# Fitting an antibody Fv to a YcfA-like protein

This site on a YcfA-like protein poses a mixed chemical problem. A helix and nearby loops place oily side chains beside polar and positively charged ones, so a binder must cover the former without stranding the latter away from water or a partner.

Target sequence: MNMLNARHLKTLSLIFSVPTPSALEWRKIEVLFIALGAKVSEGKGSRVRFEINNVVASFHRPHPDKEAKIYQVRDAKTFLETIGVKP

Starting design: VH: QVQLQQWGAGLLKPSETLSLTCAVYGGSLTLALLSWIRQPPGKGLEWIGEIFEKVYINYNPSLKSRVTMSVDTSKNQFSLKVSSVTAADTAVYFCARWDLVDDGNMVWGKGTTVTVSS VL: QSVLTQPPSASGTPGQRVSISCSGSSSNIGSFPVWWYQQLPGTAPKLLIFNNNKRPSGVPDRFSGSKSGTSASLAISGLRSEDEADYYCAAEDSSTNSRVFGTGTKVTVL

A model of the two together, with the target as the first chain:
């Protein structure tokens, strides 16, 4: 995984930090998934899907807020753990 | 508050393997970027490489073929090996830890002087 | 290859302002935050400025950083004898996927 920069690593650290952050922008999570090689598929409305190594995670992009909801950060953590990306 | 203590053999012959260890006190190896940097006598700083958890390792391209970094989570330590050393590897070697969540929280070890004899 | 260029030396008298330039490219300073380190004689480097212009706790406000385009600058106002040290800039570099340091600047207090 030599394609990650410090911004990606900071986002990864924040996803796994305790307590779960409430101010982490969804866009930063999405950029991290793409940097990890996720295939991105758009769904209906705000739905978006990410696939890495045949593992799929679906999300609703938050709107109008830019911050991810705490449960979305936890879902992102679970997705990362499932694909073997955990600190 | 985080402190780093580093050690390793300081005098090597050409072709030997440099092996250095850095222990972290008052902080964790997790969620931190762990680095090695070196400084030849009277010269500037050169980044050797960095490691983040099990997911990310990156080495200076000019050293990559000879460098290995590793982490021992049970001892809260990380290590550097540089194989096939020459006089050009003579330097003070520093370990460093950067807390990616708290960006201003970066600490350096005190350095280990490594001399490669002729 | 990817190196951030600094003047080899800078000097001033106590109370003066000294500035140190750090020249890079679009693949490093132009794209990524700049860091500055102070290295007092015989010691390890210490983080002085992070994210272009922010000071860690314990760093006096007479140290300031700035960035414009592909160049960065460290300023020391109210120069003091204890500021005599080597100063290094640093940044990520996307062209080599590495971190690069500046060539270093020795500050002398006259």

All structures and binding outcomes here are computer predictions, not measurements. HC and LC denote the antibody's heavy and light chains, and numbering is sequential along each chain. Each variant is compared with the parent sequence, meaning the best design so far.

## 1. HC W98I

Problem: Is binding up, down or flat after HC W98I?

Solution: Far down, by prediction. In CDR-H3, HC W98 rests against target A6, whereas the isoleucine variant cannot be placed reliably. A broad indole ring may reach the small alanine where a short, branched side chain cannot. Tryptophan stays.

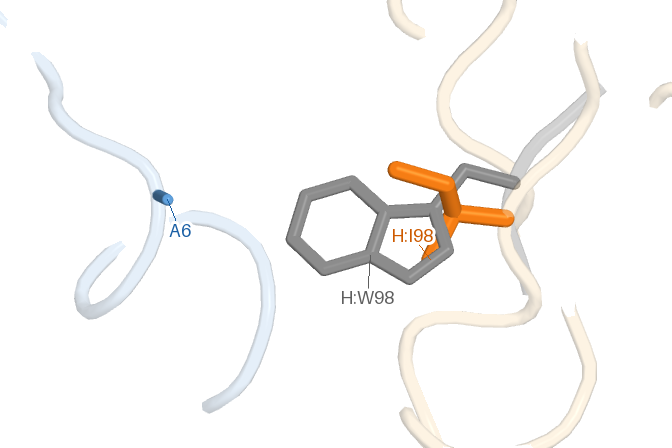
HC W98I beside target A6, with the old side chain gray, the new one orange and the target blue. The close-ups each come from a single predicted structure, whose polar contacts are dashed; only those that persist from model to model count as bonds in the text.

## 2. HC F52Q

Problem: Should we worry that HC F52Q might wreck binding?

Solution: Yes, binding is predicted to worsen greatly. HC F52, in CDR-H2, covers target L9, L12 and S13 on the helix. With glutamine, no dependable binding arrangement emerges, plausibly because a polar amide is a poor cover for leucines. The mutation is dropped.

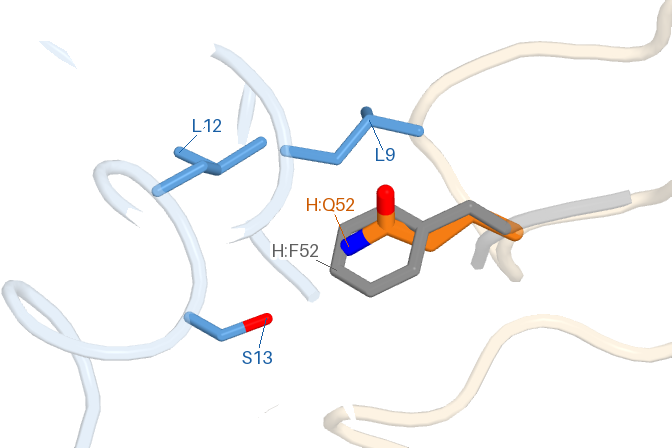
HC F52Q overlaid on the parent pose, with target L9, L12 and S13.

## 3. LC N97S

Problem: Would the LC N97S variant lose its grip on the target?

Solution: No, its predicted grip stays about the same. LC N97 in CDR-L3 only grazes target N2, and serine similarly brushes target M3. Exchanging small polar residues at the margin seems to matter little. The parent sequence keeps asparagine.

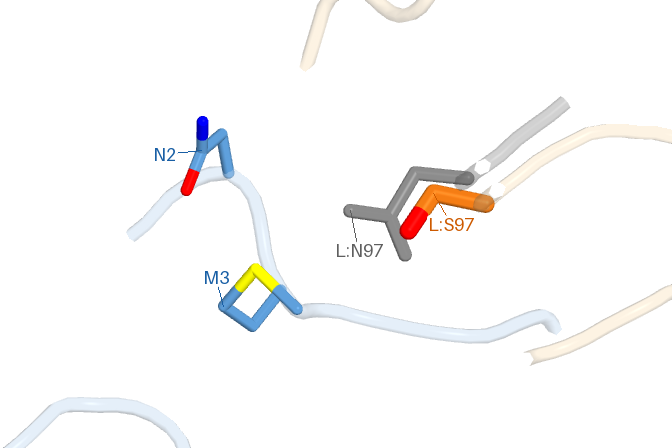
LC N97S with target N2 and M3.

## 4. LC F32R

Problem: How would you characterise binding after LC F32R?

Solution: Impaired binding is predicted. The ring of LC F32 in CDR-L1 lies against target N5, while the arginine variant has an uncertain placement. Losing the aromatic face may hurt, as may adding positive charge at a site containing target R7 and K10. Phenylalanine stays.

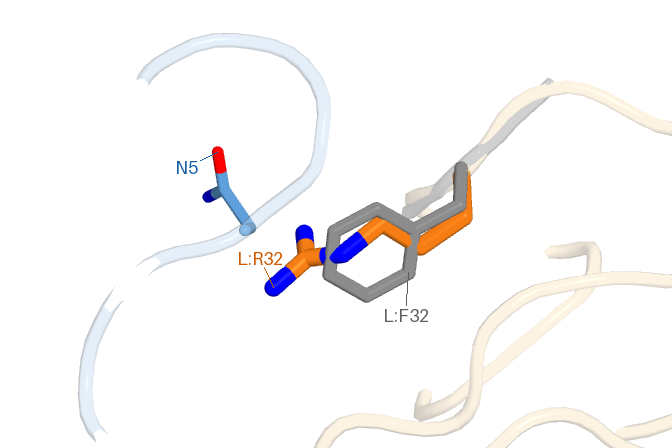
LC F32R overlaid on the parent pose, with target N5.

## 5. LC E92L

Problem: Does LC E92L send binding up or down, or leave it flat?

Solution: Sharply down, in the model. LC E92 in CDR-L3 sits against target N5 and A6 and hydrogen-bonds to the latter's backbone. Leucine's side chain cannot form that bond, which may explain why the variant finds no convincing fit. Glutamate is retained.

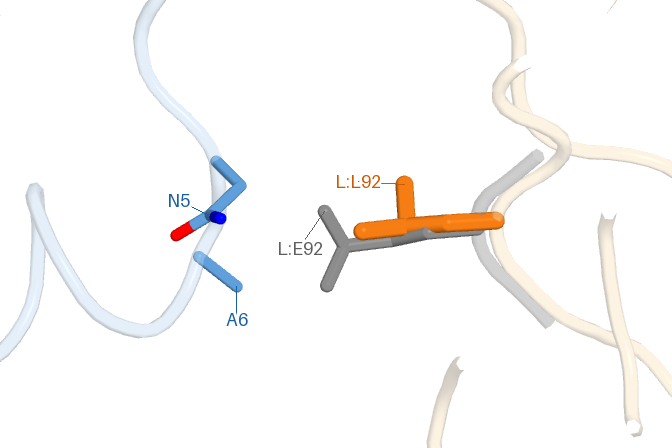
LC E92L overlaid on the parent pose, with target N5 and A6.

## 6. HC Y56I

Problem: Is there reason to fear that HC Y56I spoils binding?

Solution: Yes, predicted binding is far worse. HC Y56 in CDR-H2 leans on target L4 and L9, but with isoleucine the complex is poorly defined. Since isoleucine is oily too, ring shape may matter more here than hydrophobicity alone. The parent sequence stands.

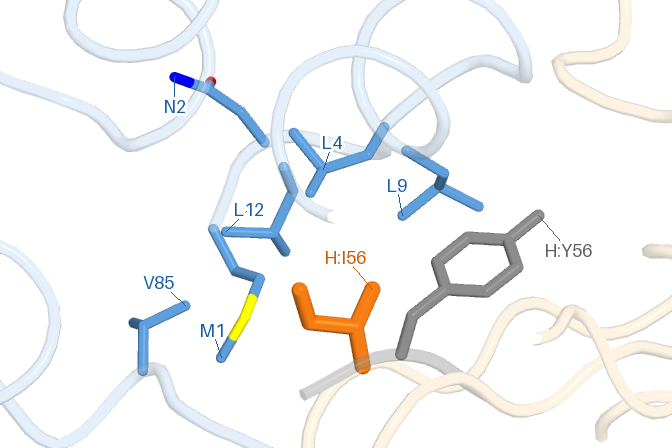
HC Y56I with nearby target residues, including L4, L9 and L12.

## 7. HC N58Y/LC N97S

Problem: If HC N58Y/LC N97S were made, would it lose grip?

Solution: Yes, its grip is expected to loosen. HC N58 in CDR-H2 and LC N97 both skim target N2, and their replacements cannot be located with confidence. Because LC N97S alone is about neutral, the bulky tyrosine is the likelier cause, though the mutations could interact. Neither is kept.

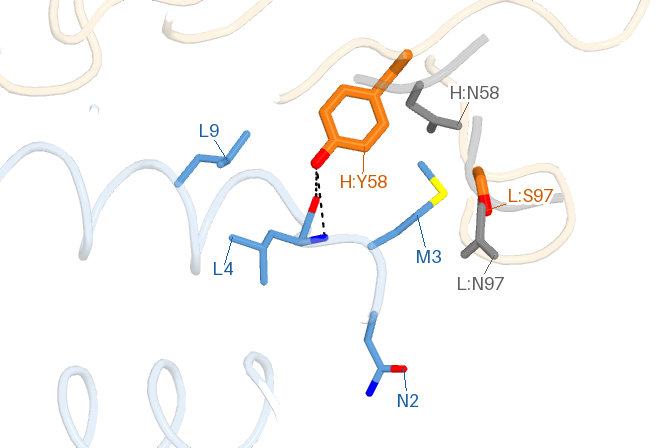
HC N58Y/LC N97S with target N2, M3, L4 and L9.

## 8. HC L100V/V101Y

Problem: What is the binding outcome of HC L100V/V101Y?

Solution: Severely impaired binding is predicted. In CDR-H3, HC L100 meets target L9, and HC V101 meets target S13 and L14. The variant has no trustworthy docking geometry. Shortening one side chain while enlarging its neighbour may spoil the fit to the helix, but their effects cannot be separated. Both are discarded.

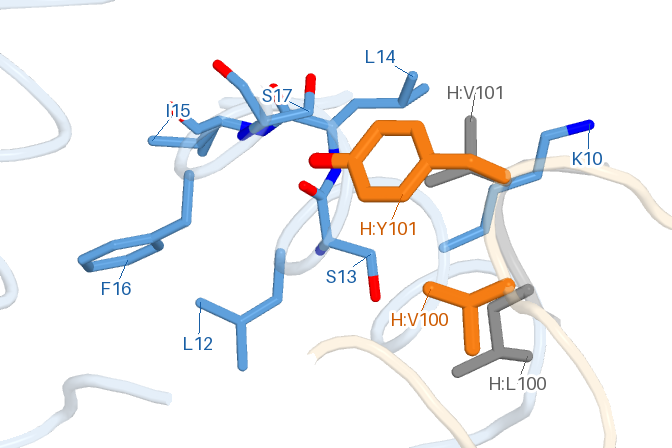
HC L100V/V101Y overlaid on the parent pose, with target K10 and L12 through S17.

## 9. LC F32T

Problem: Up, down or flat: where does binding go with LC F32T?

Solution: Down, the model predicts. Threonine replaces the ring that lies against target N5, and the binding arrangement becomes uncertain. Both a small neutral residue and a long cation fall short here, suggesting that the missing ring is the shared cause. The parent sequence is unchanged.

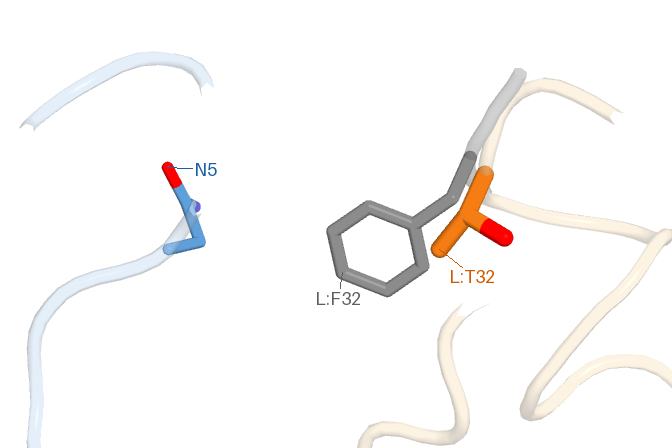
LC F32T overlaid on the parent pose, with target N5.

## 10. HC E53R

Problem: Should we be concerned that HC E53R might damage binding?

Solution: Yes, binding is expected to worsen. HC E53 in CDR-H2 nestles against target P87, while the arginine variant yields no reliable complex. A longer, positive side chain might crowd this spot or be repelled by target K86. Glutamate stays.

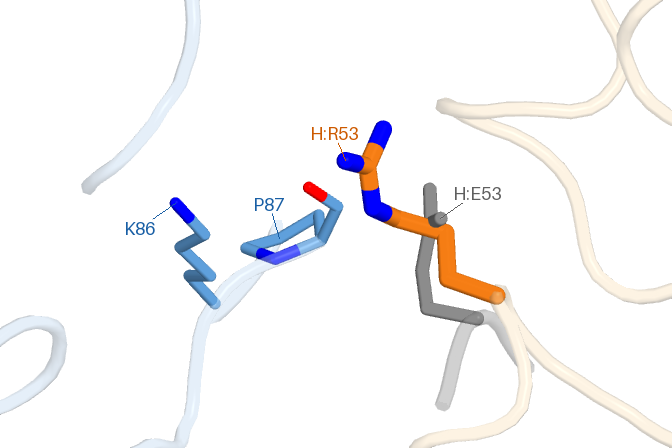
HC E53R overlaid on the parent pose, with target K86 and P87.

## 11. HC L33M/I57T

Problem: Would HC L33M/I57T loosen the antibody's hold?

Solution: Yes, the modelled hold loosens. HC M33 in CDR-H1 brushes target L9, just as leucine does. In CDR-H2, HC T57 turns a glancing contact with target N2 into a backbone hydrogen bond.

Elsewhere, HC F52 trades target L12 for P87, HC Y56 reaches target N2, and HC L100 gains a backbone hydrogen bond to target K10. However, HC V55 leaves target V85 and HC W98 leaves target A6. The lost packing may outweigh the new bonds. Neither mutation is tested alone, and both are dropped.

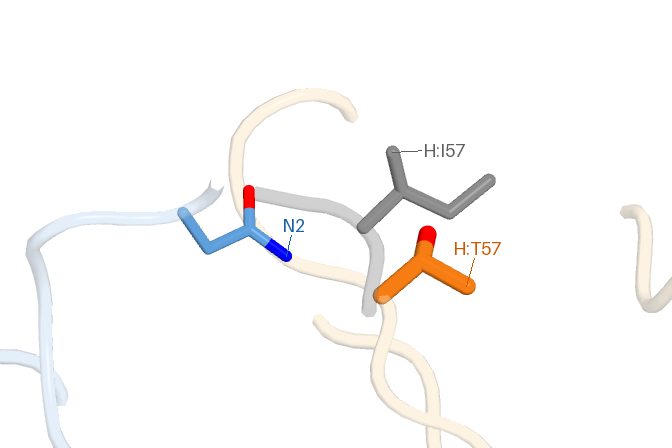
HC I57T with target N2.

## 12. HC T30R

Problem: How would you describe binding after HC T30R?

Solution: Improved binding is predicted. HC T30 in CDR-H1 has no lasting target contact, whereas arginine hydrogen-bonds to the backbone of target P87. Its length probably spans a gap that threonine cannot. Next door, HC L31 gains a backbone hydrogen bond to target S13 and loses its packing with target S17. HC T30R joins the parent sequence.

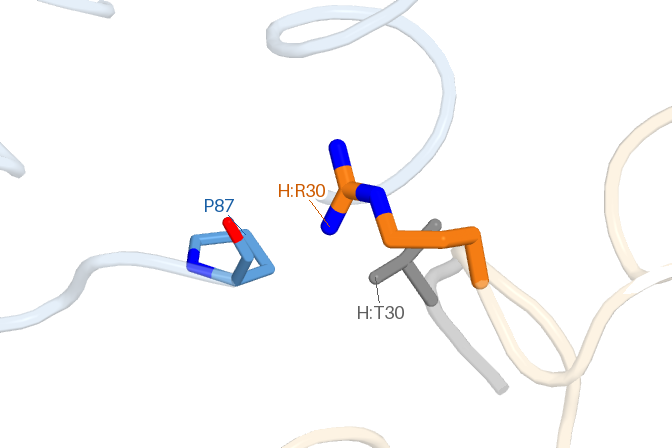
HC T30R with target P87.

## 13. HC L31N

Problem: After HC L31N, is binding up, down or flat?

Solution: Far down, by computation. HC L31 in CDR-H1 presses against target S13 and F16, with a backbone hydrogen bond to the serine. The asparagine variant cannot be positioned dependably. Its backbone could in principle make the same bond, so lost nonpolar packing is the likelier explanation. Leucine stays.

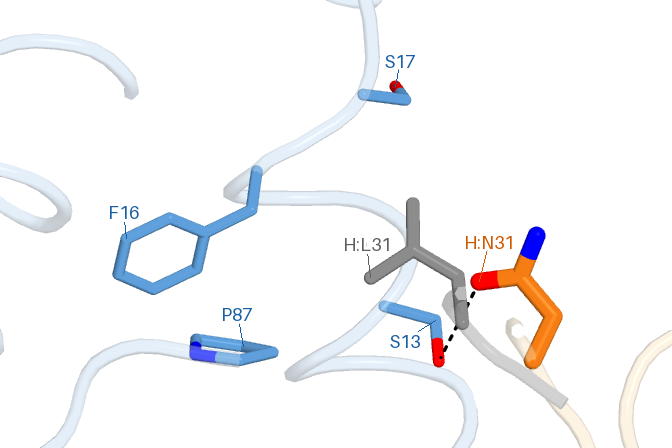
HC L31N with target S13, F16, S17 and P87.

## 14. HC L31V/E53D

Problem: Need we worry about binding with HC L31V/E53D?

Solution: Yes, binding is predicted to worsen. HC V31 keeps the backbone bond to target S13 and contact with target F16, but no longer packs against the serine. HC D53 gives up target P87 and merely skims target F16 and V85.

The antibody also shifts. HC R30 exchanges its bond to target P87 for a salt bridge with target E81, HC L33 settles against target L9, HC F52 moves from target L9 to F16, and HC V55 loses target V85. The shorter side chains may favor a less snug fit, though neither can be blamed alone. The pair is rejected.

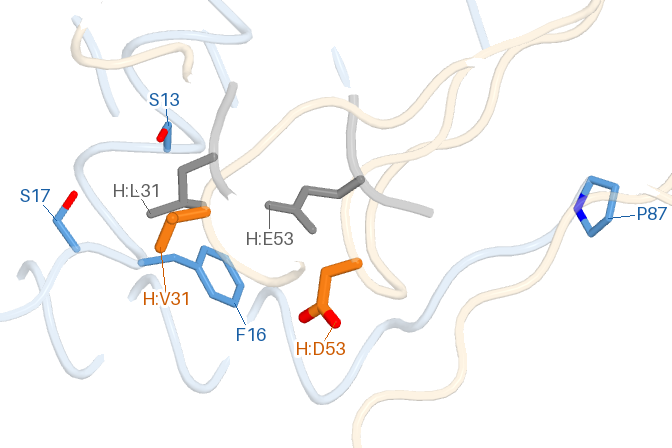
HC L31V/E53D with target S13, F16, S17 and P87.

## 15. LC F32M/E92A

Problem: If LC F32M/E92A were made, would its grip slacken?

Solution: Yes, its predicted grip slackens greatly. The pair removes both the ring against target N5 and the carboxylate bonded to the backbone of target A6, and no clear binding mode remains. This agrees with earlier variants at each position, without showing which loss dominates. Neither mutation is kept.

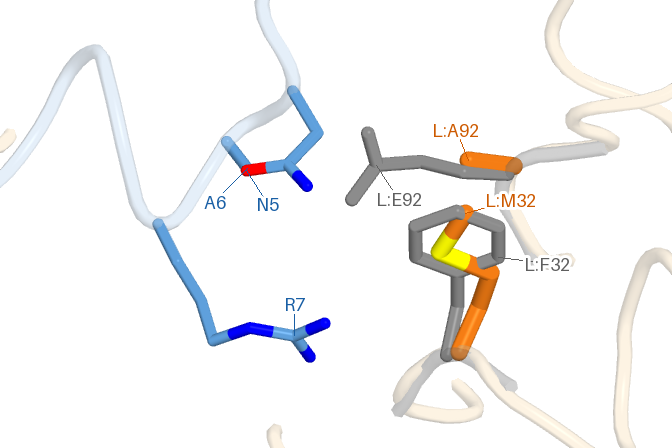
LC F32M/E92A overlaid on the parent pose, with target N5, A6 and R7.

## 16. LC P33D/N51D

Problem: What binding outcome follows from LC P33D/N51D?

Solution: Improved binding is predicted. LC P33 in CDR-L1 hardly reaches target R7, whereas aspartate forms a salt bridge with it. LC position 51, in CDR-L2, has no persistent contact before or after.

Meanwhile, HC F52 gains target P87, HC V101 trades target L14 for S17, and HC L31 regains target S17 but loses its backbone bond to target S13. Added negative charge plausibly suits this basic stretch of helix, although the credit belongs to the pair. Both mutations enter the parent sequence.

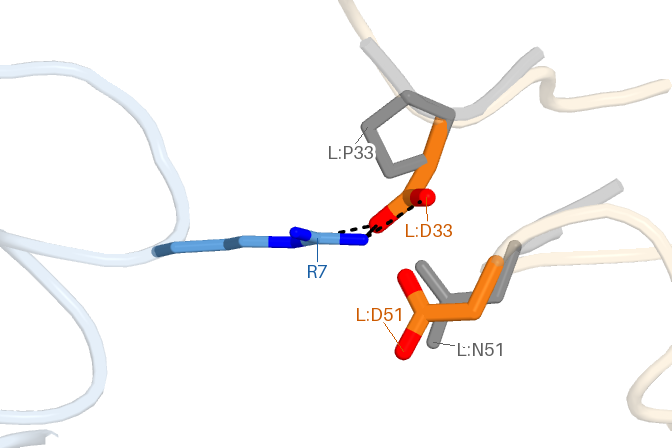
LC P33D/N51D with target R7.

## 17. LC F32N/R99Y

Problem: Does binding rise, fall or hold level with LC F32N/R99Y?

Solution: It is predicted to fall steeply. LC F32 lies against target N5, and LC R99 in CDR-L3 lightly touches target A6. The variant's placement is too uncertain to assign new contacts. Ring loss at LC position 32 again accompanies a decline, but the tyrosine may also contribute. The parent sequence stands.

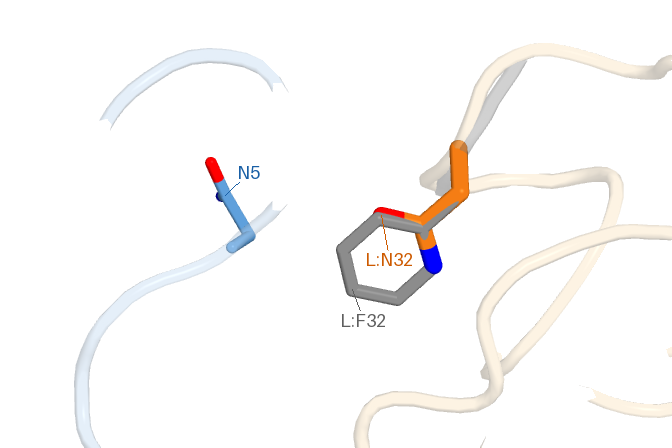
LC F32N overlaid on the parent pose, with target N5.

## 18. HC Y56H

Problem: Should we worry that HC Y56H might spoil binding?

Solution: No, it is predicted to enhance it. In the current parent sequence, HC Y56 contacts target N2, L4 and L9. Histidine keeps only target L9, while nearby HC N58 settles against target M3. Unlike isoleucine, histidine preserves a flat ring, and its compactness may let its neighbour approach, though the contacts alone do not fully explain the gain. The mutation is kept.

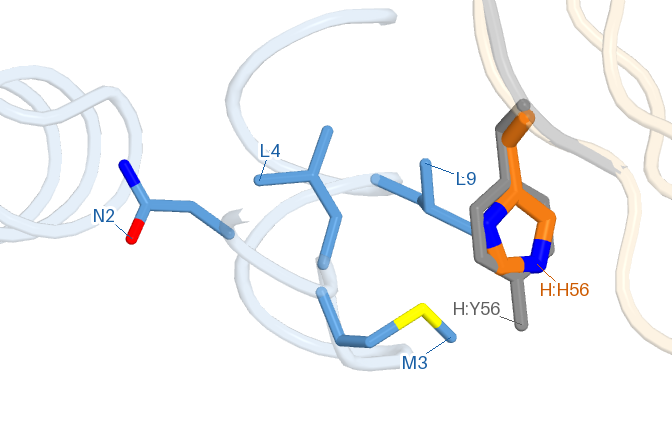
HC Y56H with target N2, M3, L4 and L9.

## What this target wants from a binder

The best design overall carries HC T30R/Y56H and LC P33D/N51D, and is predicted to bind far better than the start. Its interface is modelled with confidence and now also shows a salt bridge between LC D51 and target K10.

Final design: VH: QVQLQQWGAGLLKPSETLSLTCAVYGGSLRLALLSWIRQPPGKGLEWIGEIFEKVHINYNPSLKSRVTMSVDTSKNQFSLKVSSVTAADTAVYFCARWDLVDDGNMVWGKGTTVTVSS VL: QSVLTQPPSASGTPGQRVSISCSGSSSNIGSFDVWWYQQLPGTAPKLLIFDNNKRPSGVPDRFSGSKSGTSASLAISGLRSEDEADYYCAAEDSSTNSRVFGTGTKVTVL

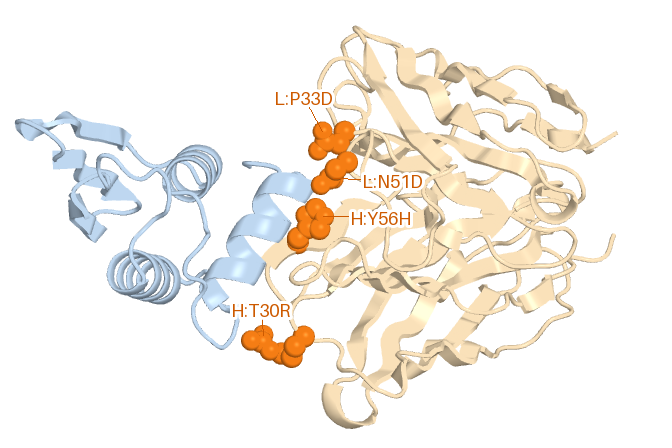
The whole final complex, with the target pale blue, the antibody pale orange and side chains that differ from the start as orange spheres.

The predictions favor nonpolar cover along the helix: HC W98 over target A6, HC F52 over target L9 and L12, and HC L31 against target S13 and F16, supported by aliphatic HC L100 and V101. Flat rings are preferred at LC position 32, beside target N5, and at HC position 56, where histidine does best of the residues tried.

Around this core, they favor well-placed polar partners. LC E92 bonds to the backbone of target A6, and the long HC R30 reaches that of target P87. Acidic residues answer the positive charges, with LC D33 facing target R7, and LC D51 and HC D103 facing target K10.

The predictions argue against replacing interface rings with non-aromatic side chains, putting amides in place of oily core residues, and placing arginine at LC position 32 or HC position 53. They also caution against resizing snugly fitted pairs, or accepting new hydrogen bonds at the cost of existing packing.